# A Nanobody Against a Response Regulator Receiver Protein

The target is a bacterial response regulator receiver protein, of the kind used in two-component signalling.

Target sequence: MHILLVEDHEMNRDMLKRRLERRDFQVSVAVDGQEAIDLVESLMPDIILMDMSLPNVDGWTATRIIKANPAVNQIPIIGLTAHAMAGDRERCLEAGCNEYEIKPVDFTSLVSKIQALVEDTPL

Starting nanobody sequence: QLQLVESGGGLVQAGGSMRLSCAASRNVDINFMGWHRQAPGKQRELVAKILGGSPAYADSVKGRFTISRDNTKNTVYLQMNSLKVEDTAVYYCAAVLAEIYKPYWGQGTQVTVSS

Backbone model:
């Protein structure tokens, strides 16, 4: 399973990447929203983990752009938000996120949502 | 600046085989390589990719195409067997370097499968 992790904080990015790799996920990384947009077609990941607070192009805008692109809009996106404020949740859903997680990320919950979104085949 | 150099395309009869190569123009650490194709009037689609030594394939080519990588040469290959007319497309190599988070694309090589 191939994950694109989009996170600008090096320590947070490296820690989450290592934990995912211990679960045998393959992880590619991007450090801002523009890099995520540029990479997604070439990588074709099974899922994107999108930090919403990114420099340059933020995660909200990057999510909206990816979901507007028919080549890649089928790829599920989990939004990673700093706070569980109603504005952030609604903004994730409006941008096209399939799920969201509140930072600091609960790894067990995150993995459960990843598995549900990628392994969930419509009946 | 990194360039990806594709080779091996051309004309082949249906049922035939062809091998595409994609080499990086300099010796750099590449962690992802892949092949995409674009048939006339269609969107570009992923054909095969390799990340961390693990290959993955589009359903339309499974069992017929094999991606392989020579890490010592920063070269990726696409072995295409049992070619069909619908495999006719421009084939593009893509790469992502370690520590540089942007894609590099080749200029494409034409593969034409005739009946």
């Amino acid at each position: 399973m191939h994950i694109l992790l989009v996170e600008d904080h090096e320590m947070n990015r490296d820690m989450l990447k290592r934990r995912l790799e211990r679960r045998d996920f393959q992880v590619s990384v991007a450090v801002d929203g523009q890099e995520a947009i540029d990479l997604v077609e070439s990588l074709m990941p099974d899922i994107i983990l999108m930090d919403m607070s990114l420099p340059n192009v933020d995660g909200w805008t990057a999510t909206r752009i990816i979901k507007a692109n028919p080549a890649v809009n089928q790829i599920p996106i989990i939004g990673l938000t700093a706070h569980a404020m109603a504005g952030d949740r609604e903004r994730c859903l409006e941008a096209g996120c399939n799920e969201y997680e509140i930072k600091p990320v609960d790894f067990t919950s995150l993995v459960s949502k990843i598995q549900a979104l990628v392994e969930d085949t419509p009946l | 600046q990194l360039q990806l150099v594709e080779s091996g395309g051309g004309l082949v009869q249906a049922g035939g085989s062809m091998r595409l190569s994609c080499a990086a123009s300099r010796n750099v650490d590449i962690n992802f390589m892949g092949w995409h194709r674009q048939a006339p009037g269609k969107q570009r689609e992923l054909v095969a990719k390799i990340l961390g030594g693990s290959p993955a394939y589009a359903d339309s080519v499974k069992g017929r195409f094999t991606i392989s990588r020579d890490n010592t040469k920063n070269t990726v290959y696409l072995q295409m067997n049992s070619l069909k007319v619908e495999d006719t497309a421009v084939y593009y190599c893509a790469a992502v370097l370690a520590e540089i988070y942007k894609p590099y694309w080749g200029q494409g090589t034409q593969v034409t499968v005739s009946s």

The site combines a helical stretch of the target (Glu35, Asp38, Leu39, Glu41, Ser42, Leu43) with neighbouring strands (His2, Gln26, Val29) and loops (Asp24, Val31, Met44). Numbering is sequential along each chain and follows no antibody scheme.

Each candidate is made from, and compared with, the reference, meaning the best design so far. Structures and binding changes alike are computed rather than measured, and reflect how a predictive model rates each variant's interface.

## 1. F32Y/P103Y

With F32Y/P103Y, predicted affinity is far lower than for the starting design. In the reference, Phe32 of CDR1 rests against target His2, Ser42 and Leu43, and Pro103 of CDR3 against target Asp38 and Leu39. Both replacements add bulk and may crowd the helix, but the candidate cannot be placed reliably.

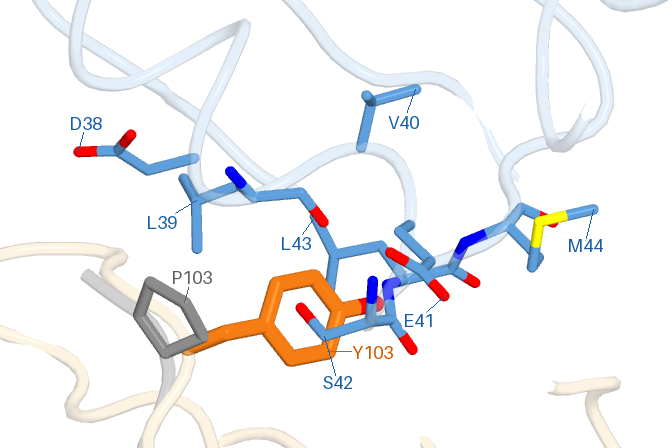
P103Y is overlaid on the reference pose beside target Asp38, Leu39 and Ser42, with the old side chain gray, the new one orange and target residues blue. These views use one predicted model apiece and draw its polar contacts as dashes; a bond that most other predictions lack is treated as absent in the text.

## 2. K102Q/P103Y

K102Q/P103Y scores far below the reference. Binder Lys102 only grazes target Leu39, so it has little direct contact to lose. No dependable binding geometry emerges, and the tyrosine at 103, shared with the previous candidate, is the likelier cause.

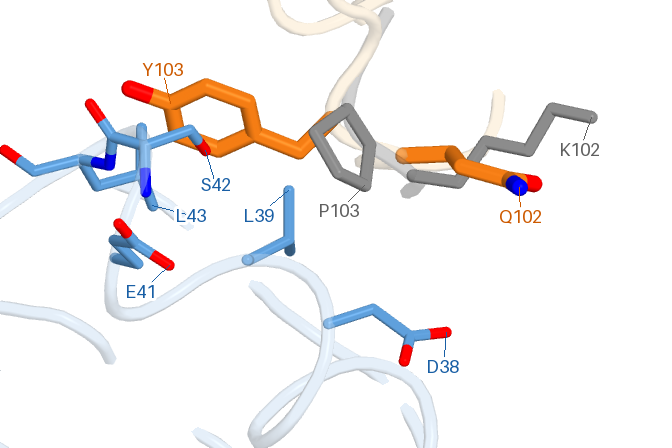
K102Q/P103Y is overlaid on the reference pose near target Asp38, Leu39 and Ser42.

## 3. Y101R

Y101R is expected to help, and becomes the reference. Tyr101 of CDR3 lies across target Val29, Val31 and Glu35. Arginine keeps these contacts and adds a salt bridge to Glu35. Its hydrocarbon stem and charged tip appear well matched to a nonpolar patch bordered by an acid.

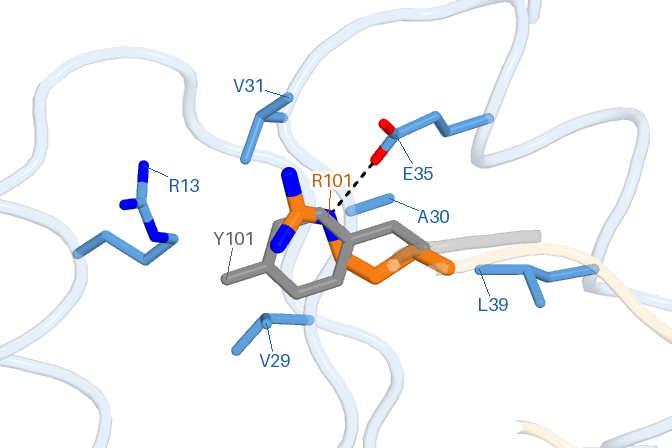
Y101R is shown with target Val29, Val31 and Glu35.

## 4. L51I/S54R

Predicted affinity is lower for L51I/S54R. In CDR2, Ile51 retains leucine's packing against target His2 and Gln26 and its backbone hydrogen bond to Gln26. Binder Ser54 hardly meets Gln26, whereas Arg54 leans on it and pairs with target Asp24. The contacts do not explain the loss, though isoleucine's branching near the backbone may fit less well.

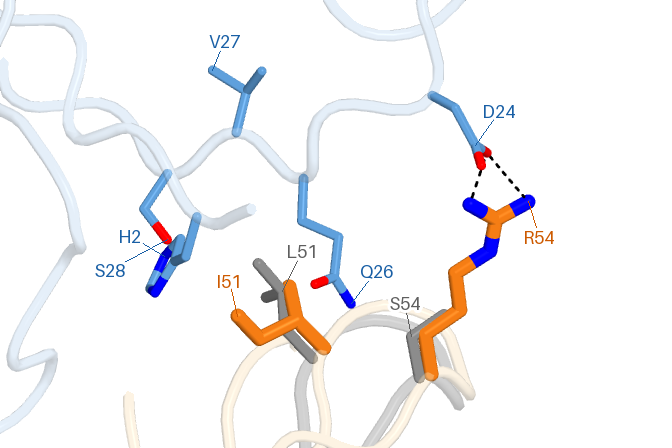
L51I/S54R is shown with target His2, Asp24 and Gln26.

## 5. K49M/P103V

K49M/P103V is expected to hurt severely. Lys49 of CDR2 forms hydrogen bonds with target His2 and the backbone of target Leu43 and Met44, which methionine's side chain cannot donate. Valine meanwhile displaces the proline lying against target Asp38. The candidate's placement is uncertain, and either replacement could be responsible.

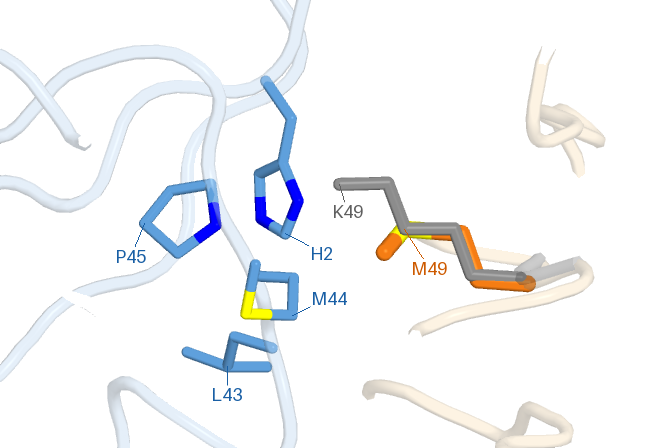
K49M is overlaid on the reference pose near target His2, Leu43 and Met44.

## 6. L51D/V96I

The L51D/V96I candidate falls far below the reference. Binder Asp51 keeps only a trace of leucine's contact with target His2 and Gln26, and loses the backbone hydrogen bond. In CDR3, Ile96 preserves valine's contact with target Leu39 and also reaches Leu43. The loss at 51 probably dominates, although it is not isolated.

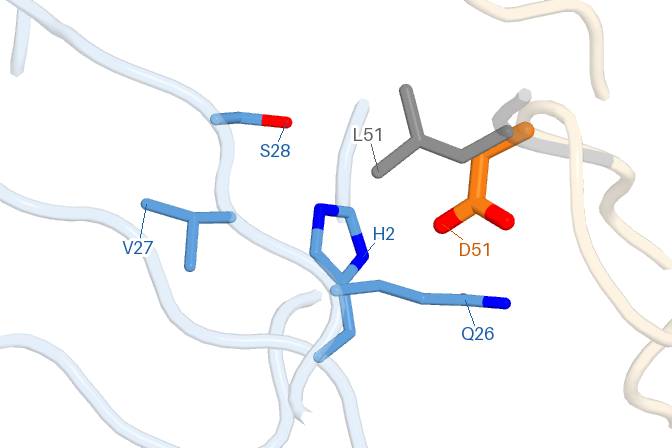
L51D is shown with target His2 and Gln26.

## 7. R101M/P103N

For R101M/P103N, predicted affinity is much lower. Binder Met101 touches target Val29 and Leu39, but gives up Val31 and the Glu35 salt bridge. Binder Asn103 meets target Leu39 and Ser42 in place of Asp38. Both the lost charge pair and the altered CDR3 packing may contribute.

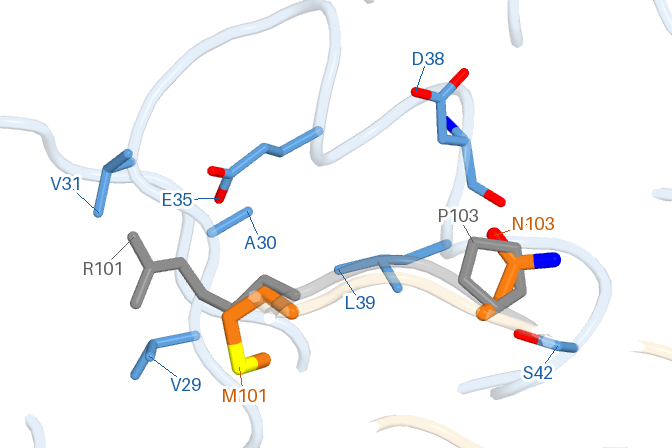
R101M/P103N is shown with target Val29, Glu35, Asp38 and Leu39.

## 8. P103H

P103H alone scores far below the reference. Histidine still lies against target Asp38 and even adds a hydrogen bond to its backbone, so lost contact is no explanation. Proline's ring restricts the binder backbone, and may hold CDR3 in a shape that suits the helix.

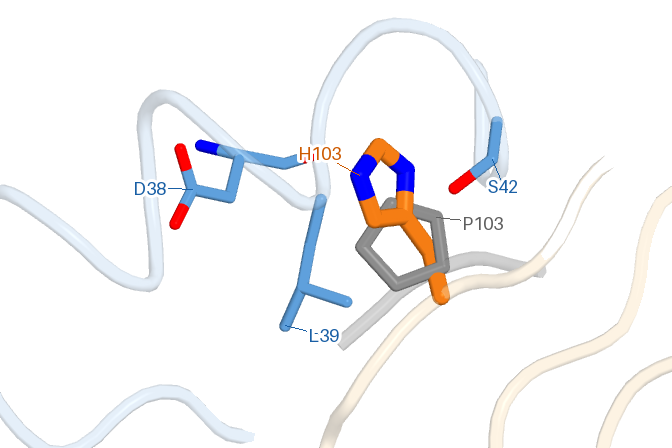
P103H is shown with target Asp38, Leu39 and Ser42.

## 9. L51D/R101S

A large drop in predicted affinity accompanies L51D/R101S. No trustworthy complex is obtained, so the reasons are inferred. Aspartate puts a charge where binder Leu51 covers target His2 and Gln26, while serine is too short to reproduce arginine's reach across target Val29, Val31 and Glu35.

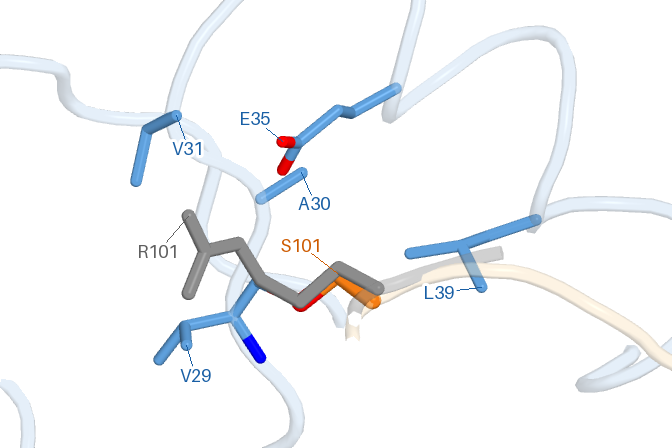
R101S is shown with target Val29, Val31 and Glu35.

## 10. K49V/S54D

K49V/S54D is expected to hurt greatly. Valine cannot supply lysine's hydrogen bonds to target His2, Leu43 and Met44. Aspartate replaces a serine that makes little contact, and may be repelled by target Asp24. With the binding geometry unresolved, both explanations remain tentative.

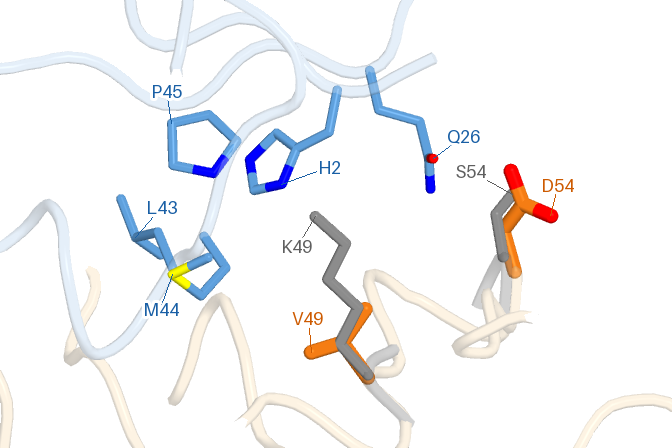
K49V/S54D is overlaid on the reference pose near target His2, Gln26, Leu43 and Met44.

## 11. G52D/S54R

G52D/S54R scores above the reference, and both replacements are carried forward. Binder position 52 has no lasting target contact as glycine or aspartate. Arg54 again packs against target Gln26 and forms a salt bridge with Asp24. That bridge plausibly supplies the gain and points to L51I as the liability in candidate 4, though an indirect benefit from Asp52 remains possible.

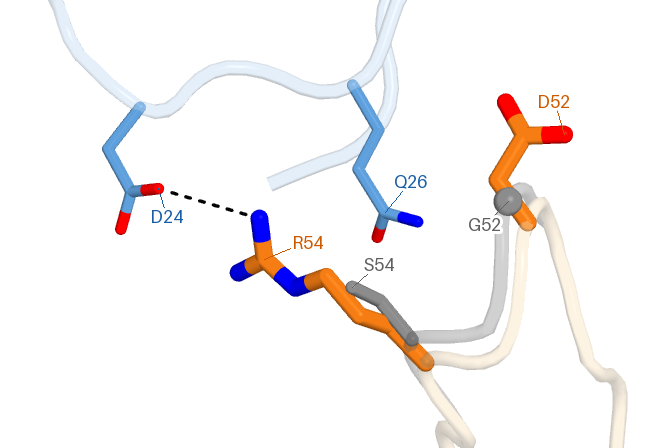
G52D/S54R is shown with target Asp24 and Gln26.

## 12. Y57F/R101K

Y57F/R101K lowers predicted affinity. Position 57 of CDR2 makes no persistent contact with either side chain. Binder Lys101 still touches target Glu35, but loses the salt bridge and the packing on Val29 and Val31. Positive charge alone therefore seems insufficient here.

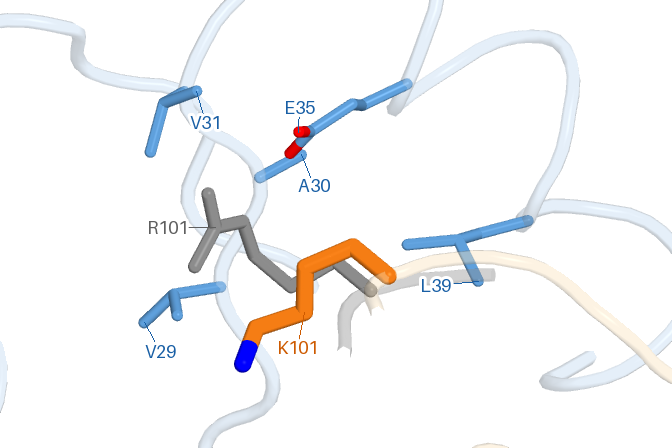
R101K is shown with target Val29, Val31 and Glu35.

## 13. R101L

R101L scores below the reference. Leucine maintains contact with target Val29 and Glu35, but misses Val31 and cannot form a salt bridge, suggesting that arginine's length and charge both count. Binder Asp52 also comes close to target Glu21, a meeting of like charges that may add to the cost.

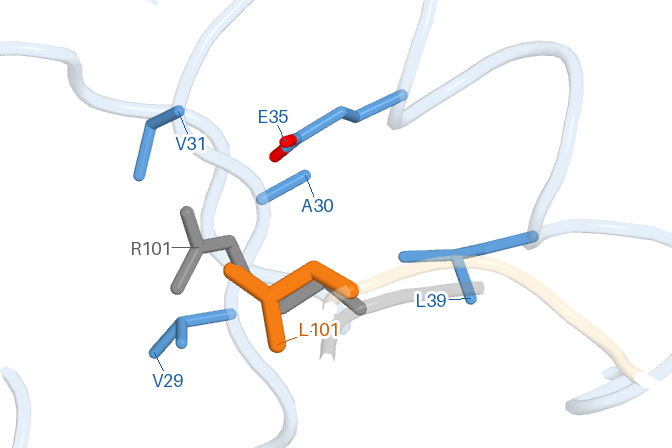
R101L is shown with target Val29, Val31 and Glu35.

## 14. K49Q

Predicted affinity is far lower with K49Q. Glutamine merely brushes target His2, Gln26 and Leu43, making none of lysine's hydrogen bonds. The nanobody shifts, and its framework Arg44 loses a salt bridge with target Glu41. Lysine's charged amino group thus appears to fix the binder's orientation.

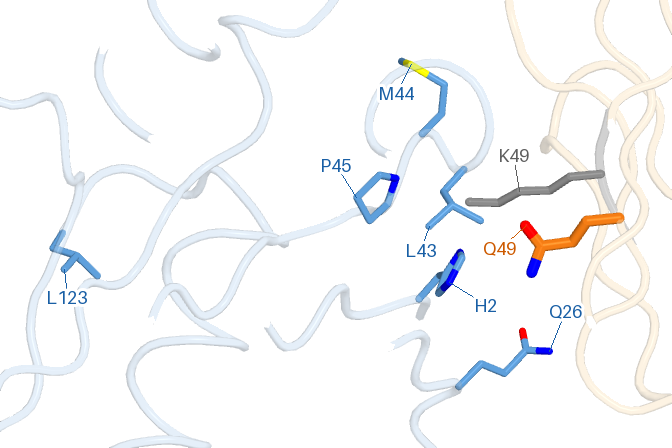
K49Q is shown with target His2, Gln26, Leu43 and Met44.

## 15. A56N

A56N leaves predicted affinity essentially unchanged and is not retained. Neither alanine nor asparagine at this CDR2 position engages the target consistently, which probably explains the tolerance.

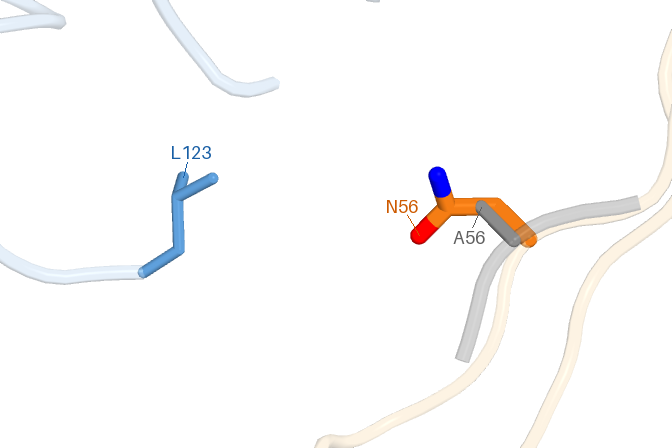
A56N is shown with target Leu123.

## 16. Y57R/I100T

With Y57R/I100T, predicted affinity is higher, and the candidate becomes the reference. Binder Arg57, like tyrosine, has no stable target contact. In CDR3, Thr100 lightly touches target Glu35 where isoleucine makes no regular contact, and Pro103 regains its packing against target Leu39. A small loop adjustment may be responsible, but neither replacement can be credited alone.

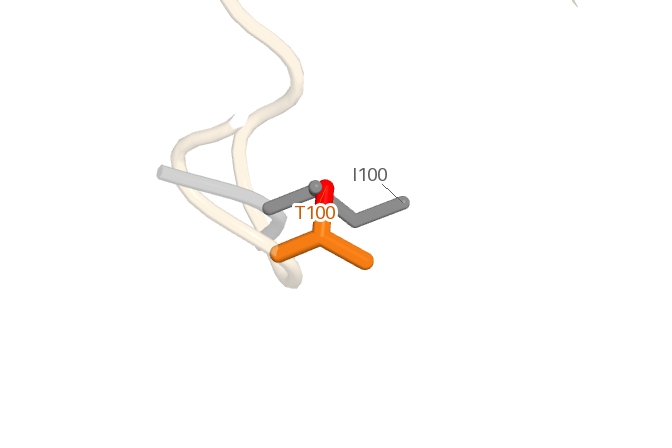
I100T is shown with no target residue near enough to be drawn.

## 17. F32W/P103S

F32W/P103S is expected to hurt. Binder Trp32 keeps target Ser42 and Leu43 but loses His2, and Ser103 only skims the helix on which proline rests. Binder Val96 gains contact with target Leu43, while framework Trp105 loses target Glu41. The fit appears poorer overall, with either replacement a possible cause.

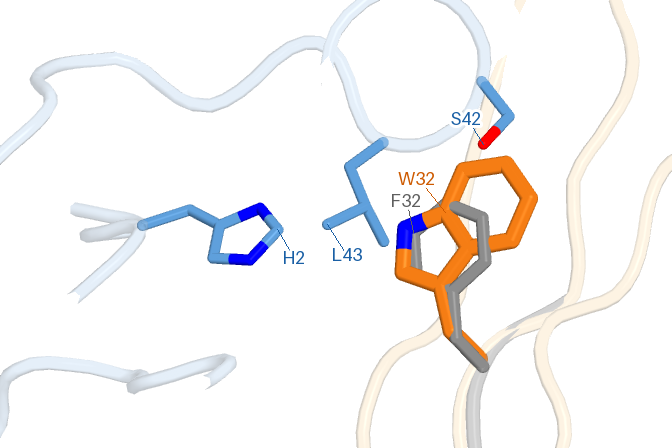
F32W is shown with target His2, Ser42 and Leu43.

## The resulting design

Candidate 16 is the best overall, carrying G52D/S54R/Y57R/I100T/Y101R. Its predicted affinity is far higher than that of the starting design, and its interface is modelled with confidence.

Final sequence: QLQLVESGGGLVQAGGSMRLSCAASRNVDINFMGWHRQAPGKQRELVAKILDGRPARADSVKGRFTISRDNTKNTVYLQMNSLKVEDTAVYYCAAVLAETRKPYWGQGTQVTVSS

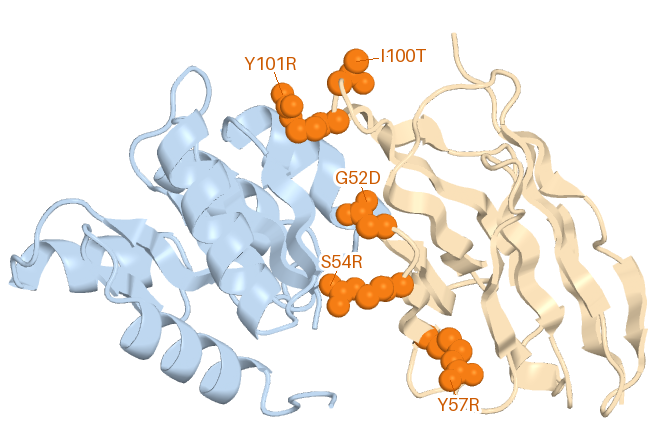
The whole final complex shows the target in pale blue and the binder in pale orange, with side chains that differ from the start as orange spheres.

## What this target wants from a binder

The predictions favor nonpolar packing supported by well-placed basic side chains. Binder Phe32, Val96 and Pro103 cover the target helix, and Leu51 lies against target His2 and Gln26. The framework contributes too: His36 bonds to the backbone of target Ser42, Leu46 meets target Met44, and Trp105 rests on target Glu41 and Ser42.

Lysine is favored at 49, where it bonds to target His2 and the backbone of Leu43 and Met44. Arginine is favored at 101, where it covers target Val29 and Val31 while pairing with Glu35. Arginine at 54 reaches target Asp24, although its predicted benefit appears only alongside Asp52. Binder Arg57 and Thr100 are likewise supported only as a pair.

The predictions argue against neutral residues at 49, shorter side chains at 101 and giving up proline at 103. Replacing Phe32 or Leu51 is also disfavored, on the weaker evidence of paired changes.